The target is Replication factor A protein 3 from Zoopagomycota, possibly a single domain of it.

Target sequence: MEKPTPRVNSGMLPQYTNTSVRLVGKVLQVQGTKAILEASDHGKVNIDLMPENNFGTQYVEVIGLVQDGRSIQEYSSCNLGDNFDLGNYNKLVELSQKYQGLFQ

Starting nanobody, numbered sequentially along the chain: QVQLVETGGGLVQAGGSLRLSCAASGNISNALLTGWYRQAPGKQRELVAAIYINGRLKYADSVQGRFTISRDNAKNAVYLQMNSLTPEDTAVYFCNANRLNRANLYYYYEYWGQGTQVTVSS

Here is the predicted structure of the unmutated complex.
Amino acid sequence: MEKPTPRVNSGMLPQYTNTSVRLVGKVLQVQGTKAILEASDHGKVNIDLMPENNFGTQYVEVIGLVQDGRSIQEYSSCNLGDNFDLGNYNKLVELSQKYQGLFQ
Amino acid sequence: QVQLVETGGGLVQAGGSLRLSCAASGNISNALLTGWYRQAPGKQRELVAAIYINGRLKYADSVQGRFTISRDNAKNAVYLQMNSLTPEDTAVYFCNANRLNRANLYYYYEYWGQGTQVTVSS
Repeated sequence: MEKPTPRVNSGMLPQYTNTSVRLVGKVLQVQGTKAILEASDHGKVNIDLMPENNFGTQYVEVIGLVQDGRSIQEYSSCNLGDNFDLGNYNKLVELSQKYQGLFQ
Repeated sequence: QVQLVETGGGLVQAGGSLRLSCAASGNISNALLTGWYRQAPGKQRELVAAIYINGRLKYADSVQGRFTISRDNAKNAVYLQMNSLTPEDTAVYFCNANRLNRANLYYYYEYWGQGTQVTVSS
């Protein structure tokens, strides 16, 4: 069955364990294949990066699988630039949860 | 489309062992998650064991140390070795795989087998 990949912030991660999600955040730290992002609700999220990742701007979108311990195994990412509005994105995240069928 | 078929269930005495097999009709070596769930009568389906795309394994606390998940990529198969079985392990066991939709990353594919019954007698 085909399942959607929802937009989430850090507070939503426990309810999406073992499912694929989209998360936007500010890159705080990158060490090897590990990164820490500040999500749109300002919580910190650990990211396990694919070896061929290309984080190149301060803000990124990660698509990946949520794991125990509130981390994401990344399998795709996109650079969003250095001037991204996390506050407005968090409003989109909250709306997308309320109206899930419309924001796919 | 991938089809999953479970085998290896049956009746076993407490303390015994069973090995479940899940044969896939297509390549599942790149699945985001491949695993086993179980559902006892009147209960919700719960995760038993999983293999993630990065190779990490996860087990439910109730089976940790007794069950072992493994994968044979050449055979497109996933296995669950179940040792030291107790009556609380009685359930229908389902094979599950979640795969990337490479054409549209806003979706992923979720596959389930039809299940195999495991009954552990006291």

All structures and effects described here are model predictions, and none has been tested experimentally.

What does I53L+E110V do to complex formation with the target?

Result: Complex formation is predicted to be favoured, and this variant becomes the parent sequence. In CDR2, I53 only grazes target Q73, whereas L53 makes a backbone hydrogen bond to it. In CDR3, V110 gives up the salt bridge from E110 to target K3 but still rests against that lysine and pairs backbone to backbone with target M1. Binder Y108 also gains contact with target T19. The salt bridge appears dispensable, though neither mutation can be credited alone.

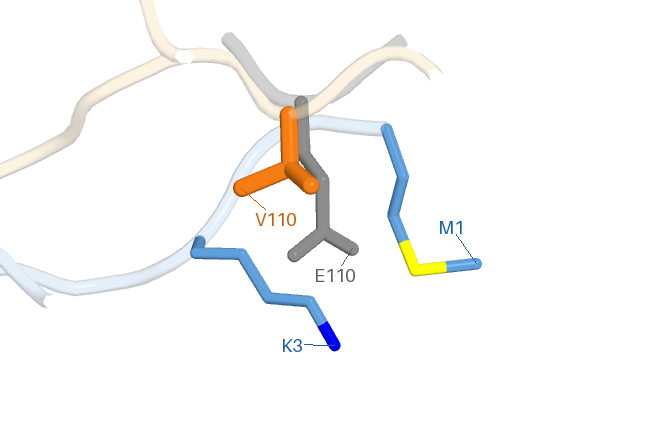
E110V beside target M1 and K3, with the old side chain in gray, the new one in orange and target residues in blue. Dashes in these pictures mark polar contacts in a single prediction; some don't hold up in repeat predictions, and the text doesn't count them.

Is the R56Y variant likely to gain or lose affinity?

Result: It is likely to lose a great deal, and the model cannot place it on the target with confidence. In the parent sequence, R56 of CDR2 forms a salt bridge with target D68. Tyrosine is neutral and less flexible, so losing that charge pairing is a plausible cause.

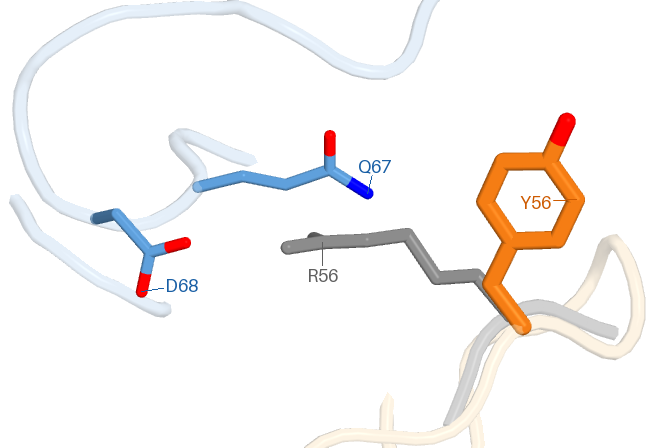
R56Y laid onto the parent's pose, with target Q67 and D68.

For Y109L, in which direction, if any, does binding move?

Result: Predicted binding shows essentially no change, and the parent sequence stays. Tyrosine and leucine both lie against target E2 from this CDR3 position, suggesting that the contact needs no aromatic ring.

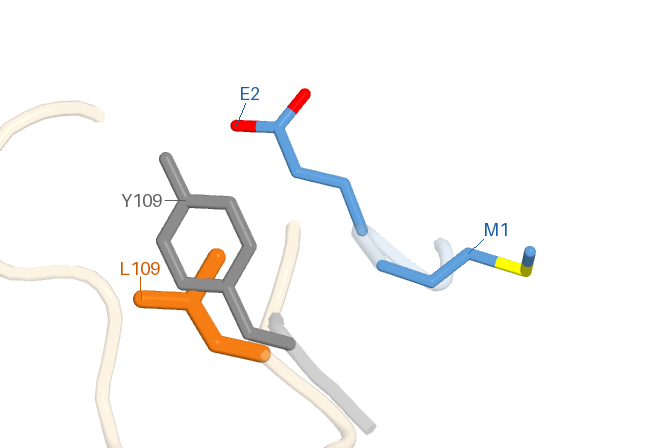
Y109L with target M1 and E2.

True or false: L100I would outperform the parent sequence in binding the target.

Result: True, as modelled, and L100I is carried forward. Both side chains at this CDR3 position sit against target Y75, and binder Y107 actually loses a backbone hydrogen bond to target T5. The contacts do not explain the gain, although isoleucine's branching near the backbone may suit the local shape.

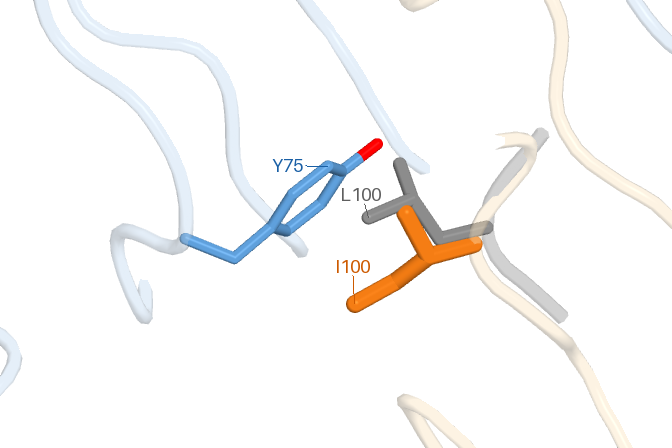
L100I with target Y75.

How does N54L compare with the parent sequence in affinity?

Result: Its predicted affinity matches closely, and it is not adopted. In CDR2, N54 makes a backbone hydrogen bond to target Q73, while L54 instead nestles against target M50 and Q73. Neighbouring binder L53 also loses its bond to Q73, so added nonpolar contact may just offset lost hydrogen bonding.

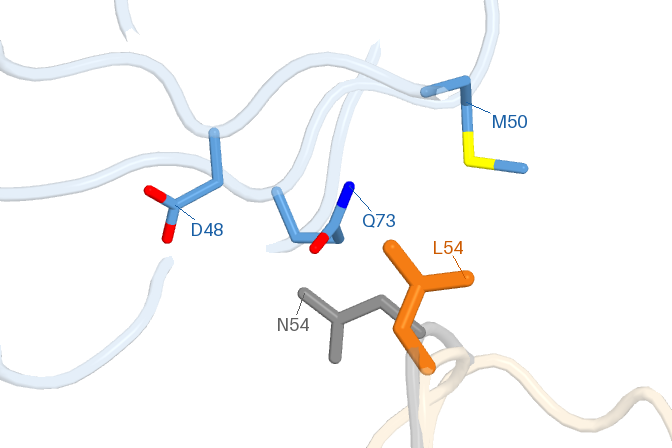
N54L with target D48, M50 and Q73.

If I introduce Y52F+N98T, what happens to binding?

Result: Binding is predicted to decrease. In CDR2, F52 still covers target L65 and Q67 but, lacking a hydroxyl, drops the hydrogen bond to target N18. In CDR3, N98 bonds to the backbone of that same N18, whereas T98 merely brushes target L65. Binder K58 also trades its salt bridge with target D68 for a bond to the Q67 backbone. Losing both links to N18 probably hurts, but the two mutations cannot be separated.

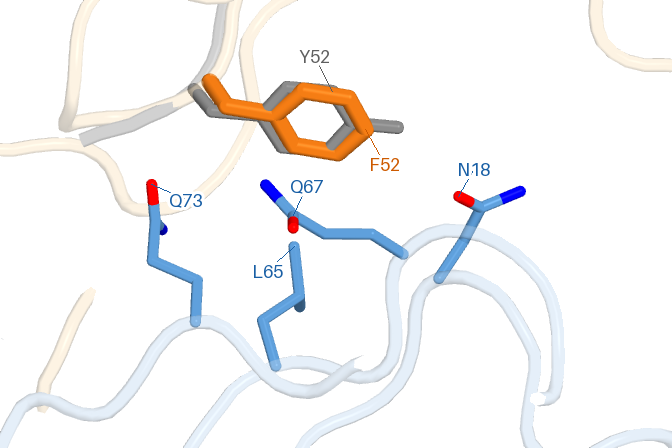
Y52F with target N18, L65, Q67 and Q73.

What effect does L105S have on complex formation?

Result: Complex formation is predicted to be strongly disfavoured. L105 in CDR3 leans on target I63 and makes a backbone hydrogen bond to target T5. Serine makes only glancing contact with T5, I63 and S76 of the target. A small polar side chain probably leaves the hydrophobic I63 uncovered and the loop poorly anchored.

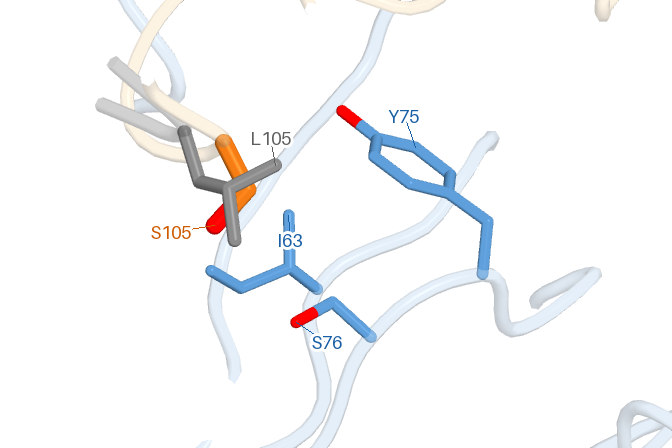
L105S with target I63, Y75 and S76.

Would N98Y+L105Y gain or lose affinity for the target?

Result: It is likely to lose affinity. Within CDR3, Y98 keeps the hydrogen bond to the backbone of target N18 and adds contact with N18 and L65. Y105 lies against target Y75 and S76, giving up leucine's hold on I63 and T5, while binder Y106 picks up the I63 contact. The larger rings may disturb how the loop sits, though either could be responsible.

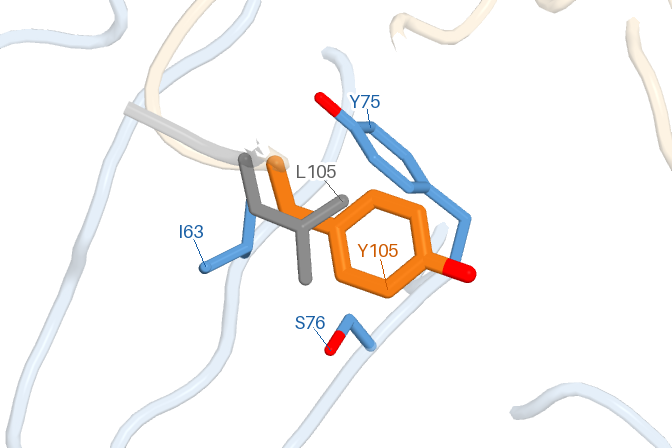
L105Y with target I63, Y75 and S76.

Which way does V110D move binding, if at all?

Result: Downward, with binding predicted to deteriorate. Aspartate keeps this CDR3 position's contacts with target M1 and K3 and restores a salt bridge to K3. Elsewhere some contacts form, but binder N98, L105 and Y108 lose their links to target N18, T5 and T19, respectively. An exposed salt bridge often earns little because both charges must shed water, and valine may better support the extended backbone that pairs with the target.

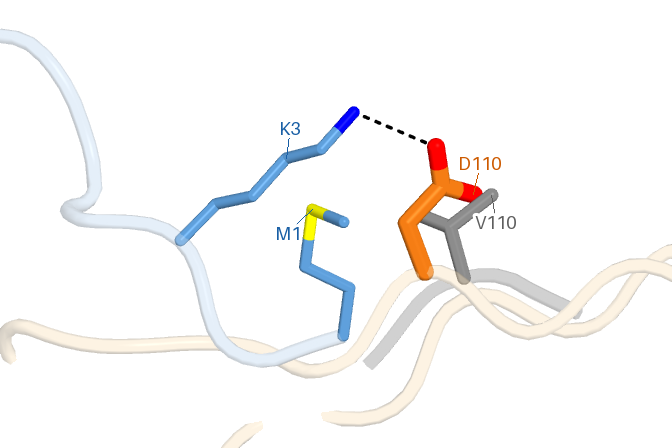
V110D with target M1 and K3.

True or false: N101S+V110D would bind the target better than the parent sequence.

Result: False, it is predicted to underperform. In CDR3, N101 hydrogen bonds to target E2, while the shorter serine finds no lasting partner. D110 again forms a salt bridge with target K3, but this time the backbone pairing with M1 is lost. Since V110D is unfavourable alone, the cost of N101S is uncertain.

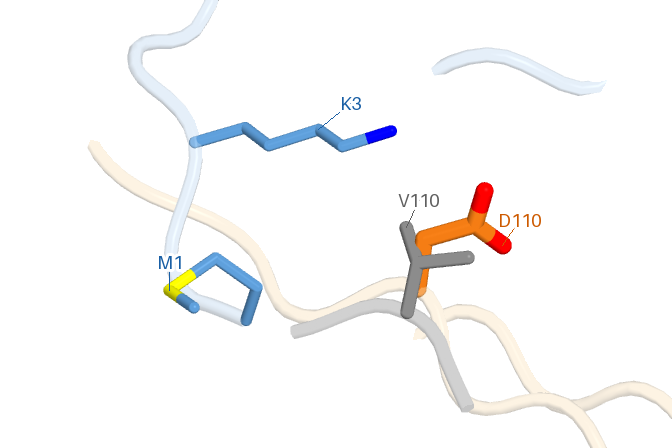
V110D in the double variant, with target M1 and K3.

How does the affinity of L32E compare with that of the parent sequence?

Result: The two are predicted to be about equal, and L32 stays. This CDR1 leucine touches target L65 and Y75 and makes a backbone hydrogen bond to Q73, while glutamate keeps only the Y75 contact. The binder shifts on the target: its L33 moves from N18 and L65 to Y75, its Y52 releases N18, and its framework Y37 reaches L65 and Q67. The tie therefore seems to reflect a different arrangement, and does not show that the side chains are interchangeable.

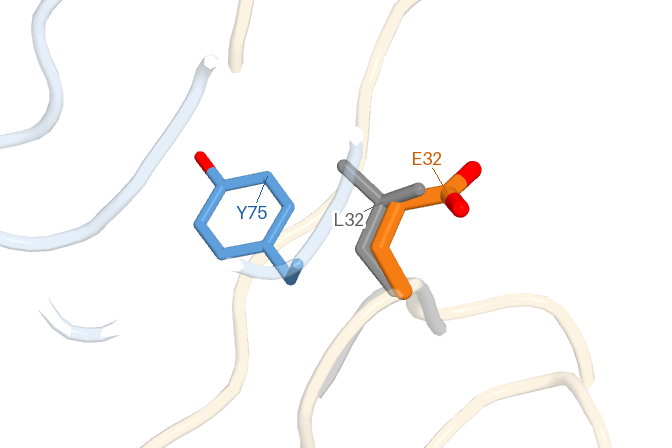
L32E with target Y75, the old binder laid onto the new pose.

Suppose I introduce Y52A. What happens to binding?

Result: Predicted binding decreases sharply, and no reliable docking emerges. Y52 in CDR2 hydrogen bonds to target N18 and spreads its ring over target L65 and Q67. Alanine can do neither. The milder loss in the variant containing Y52F is consistent with the ring itself being important.

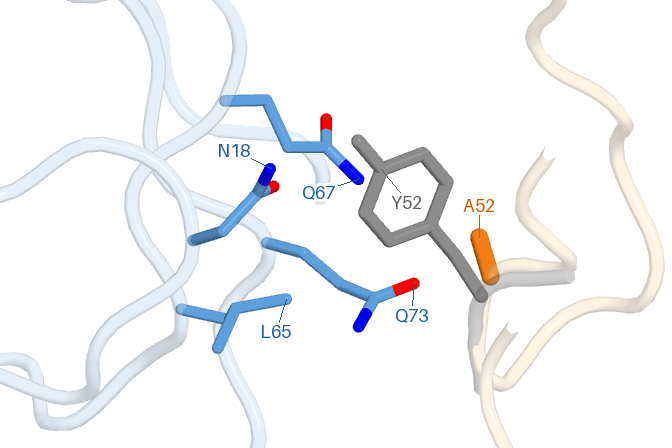
Y52A laid onto the parent's pose, with target N18, L65, Q67 and Q73.

How does L32Y affect complex formation?

Result: Complex formation is predicted to be heavily disfavoured, with the binder's placement left uncertain. In CDR1, leucine fits against target L65 and Y75, where a rigid aromatic ring may be too bulky. Because glutamate is tolerated with a shift in pose, size or shape is a likelier explanation than polarity.

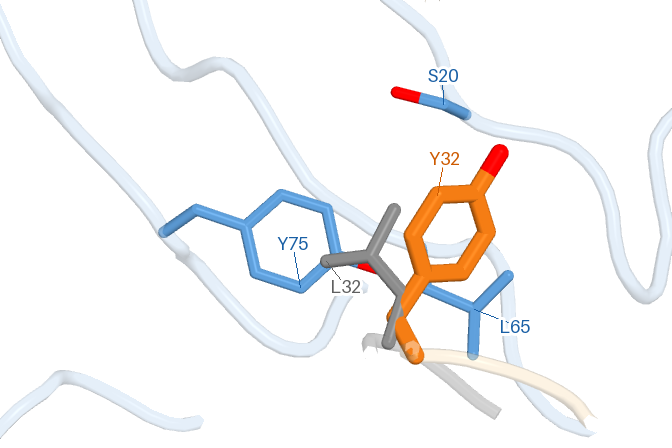
L32Y with target S20, L65 and Y75.

Is I100E+L105I likely to gain or lose affinity?

Result: It is likely to lose substantially, and the model settles on no trustworthy complex. These CDR3 positions normally meet target Y75 through I100 and target I63 through L105. Glutamate would bring a charge to a nonpolar contact, and isoleucine would change the shape presented to I63. Neither is tried alone, so the cause remains open.

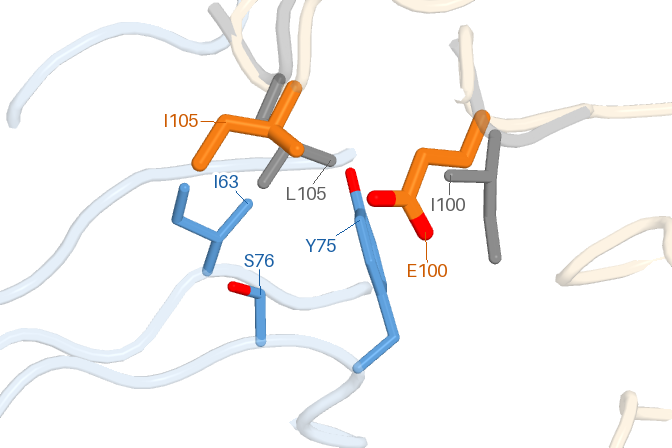
L105I and I100E laid onto the parent's pose, with target I63, Y75 and S76.

What is the direction of any change in binding for Y107E?

Result: Downward, as modelled binding deteriorates. Y107 in CDR3 lies across target E2, K3 and P4. Glutamate makes a backbone hydrogen bond to target T5 but gives up that broad contact and puts a negative charge near E2. Binder N101 also loses its bond to E2. Repulsion and lost surface probably both contribute.

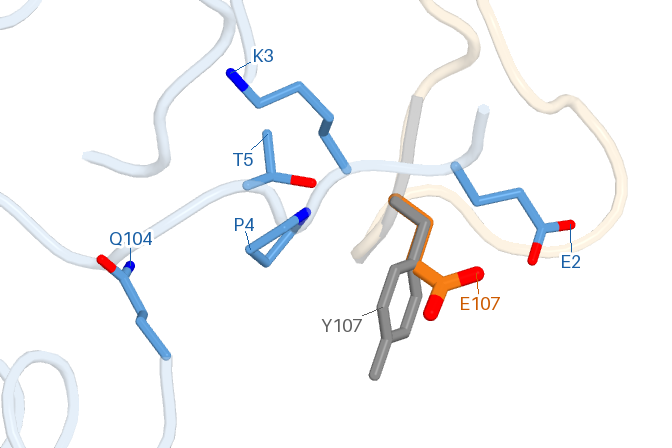
Y107E with target E2, K3, P4, T5 and Q104.

True or false: Y106E would outperform the parent sequence in binding.

Result: False, the two are predicted to tie, and Y106 is kept. Both residues at this CDR3 position make backbone hydrogen bonds with target T5. Tyrosine rests against target R22, while glutamate forms a salt bridge with it, and binder L105 gains a backbone bond to R22 too. Unlike at position 107, the acid meets an opposite charge, which seems to compensate for the ring.

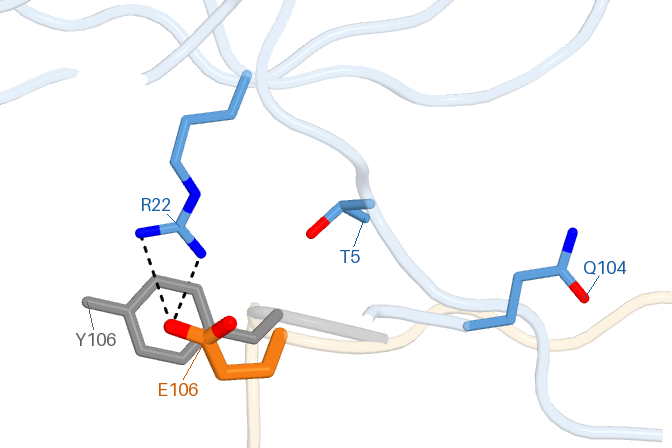
Y106E with target T5, R22 and Q104.

Where does I100M stand against the parent sequence in affinity?

Result: It falls short in predicted affinity. Methionine keeps this CDR3 position's contact with target Y75 and extends to target I63, so extra contact is evidently not enough. With isoleucine also preferred to leucine, the site may favour a compact side chain with little freedom to move.

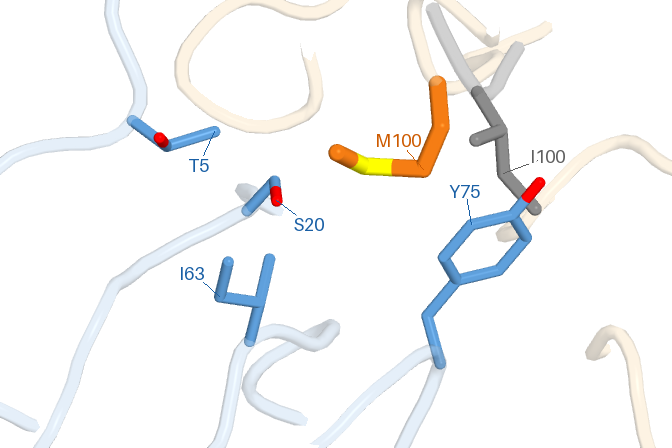
I100M with target T5, S20, I63 and Y75.

What happens to binding if I introduce R99L?

Result: Binding is predicted to increase, and this variant becomes the parent sequence. Neither arginine nor leucine at this CDR3 position contacts the target consistently, and binder L33 even loses contact with target L65. The contacts offer no explanation, though an indirect effect on loop shape or charge is possible.

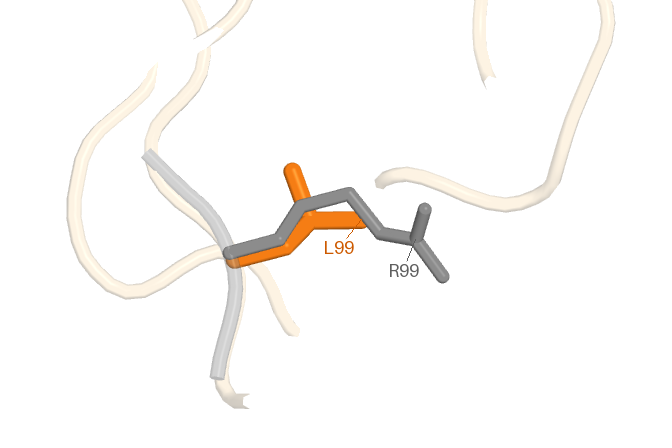
R99L, with no target residue close enough to be drawn.

With R99L in place, what does N54L do to complex formation?

Result: It is predicted to leave complex formation essentially unaffected, and N54 stays. As before, this CDR2 position exchanges a backbone hydrogen bond to target Q73 for side-chain contact with target M50 and Q73. Binder L33 regains contact with target L65, to no clear benefit.

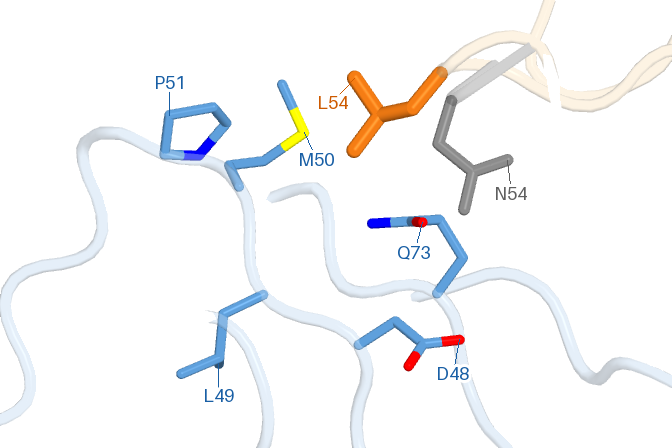
N54L with target D48, L49, M50, P51 and Q73.

Which design is best overall?

It carries I53L+R99L+L100I+E110V and is predicted to bind far better than the starting nanobody, with a confidently modelled interface.

Its sequence: QVQLVETGGGLVQAGGSLRLSCAASGNISNALLTGWYRQAPGKQRELVAAIYLNGRLKYADSVQGRFTISRDNAKNAVYLQMNSLTPEDTAVYFCNANLINRANLYYYYVYWGQGTQVTVSS

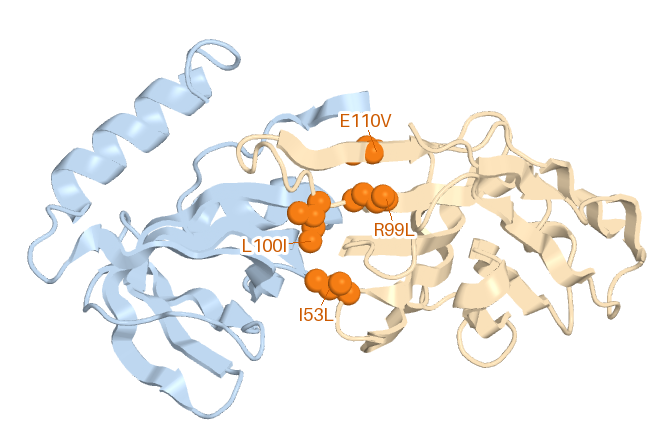
The final complex, with the target in pale blue, the binder in pale orange and side chains that differ from the start as orange spheres.

What does this target want from a binder?

The predictions favour a CDR3 that runs along the target's N-terminal stretch, with binder residues 106, 108 and 110 pairing backbone to backbone with target T5, K3 and M1. Tyrosine at 107 and valine at 110 are preferred to acids there. Compact hydrophobic side chains suit the nearby surface, with binder I100 and L32 against target Y75 and binder L105 against target I63. In CDR2, the predictions favour Y52 over target L65 and Q67, and positive R56 near target Q67 and D68. Binder Y52 and N98 both hydrogen bond to target N18. Leucine is favoured at 99 for unclear reasons, while positions 54, 106 and 109 accept the alternatives tried.

The changes to avoid, by these predictions, are shrinking binder Y52 or L105, putting tyrosine at 32 or 56, using methionine at 100, and placing a negative charge beside target E2. A new salt bridge or an added contact does not by itself improve predicted binding.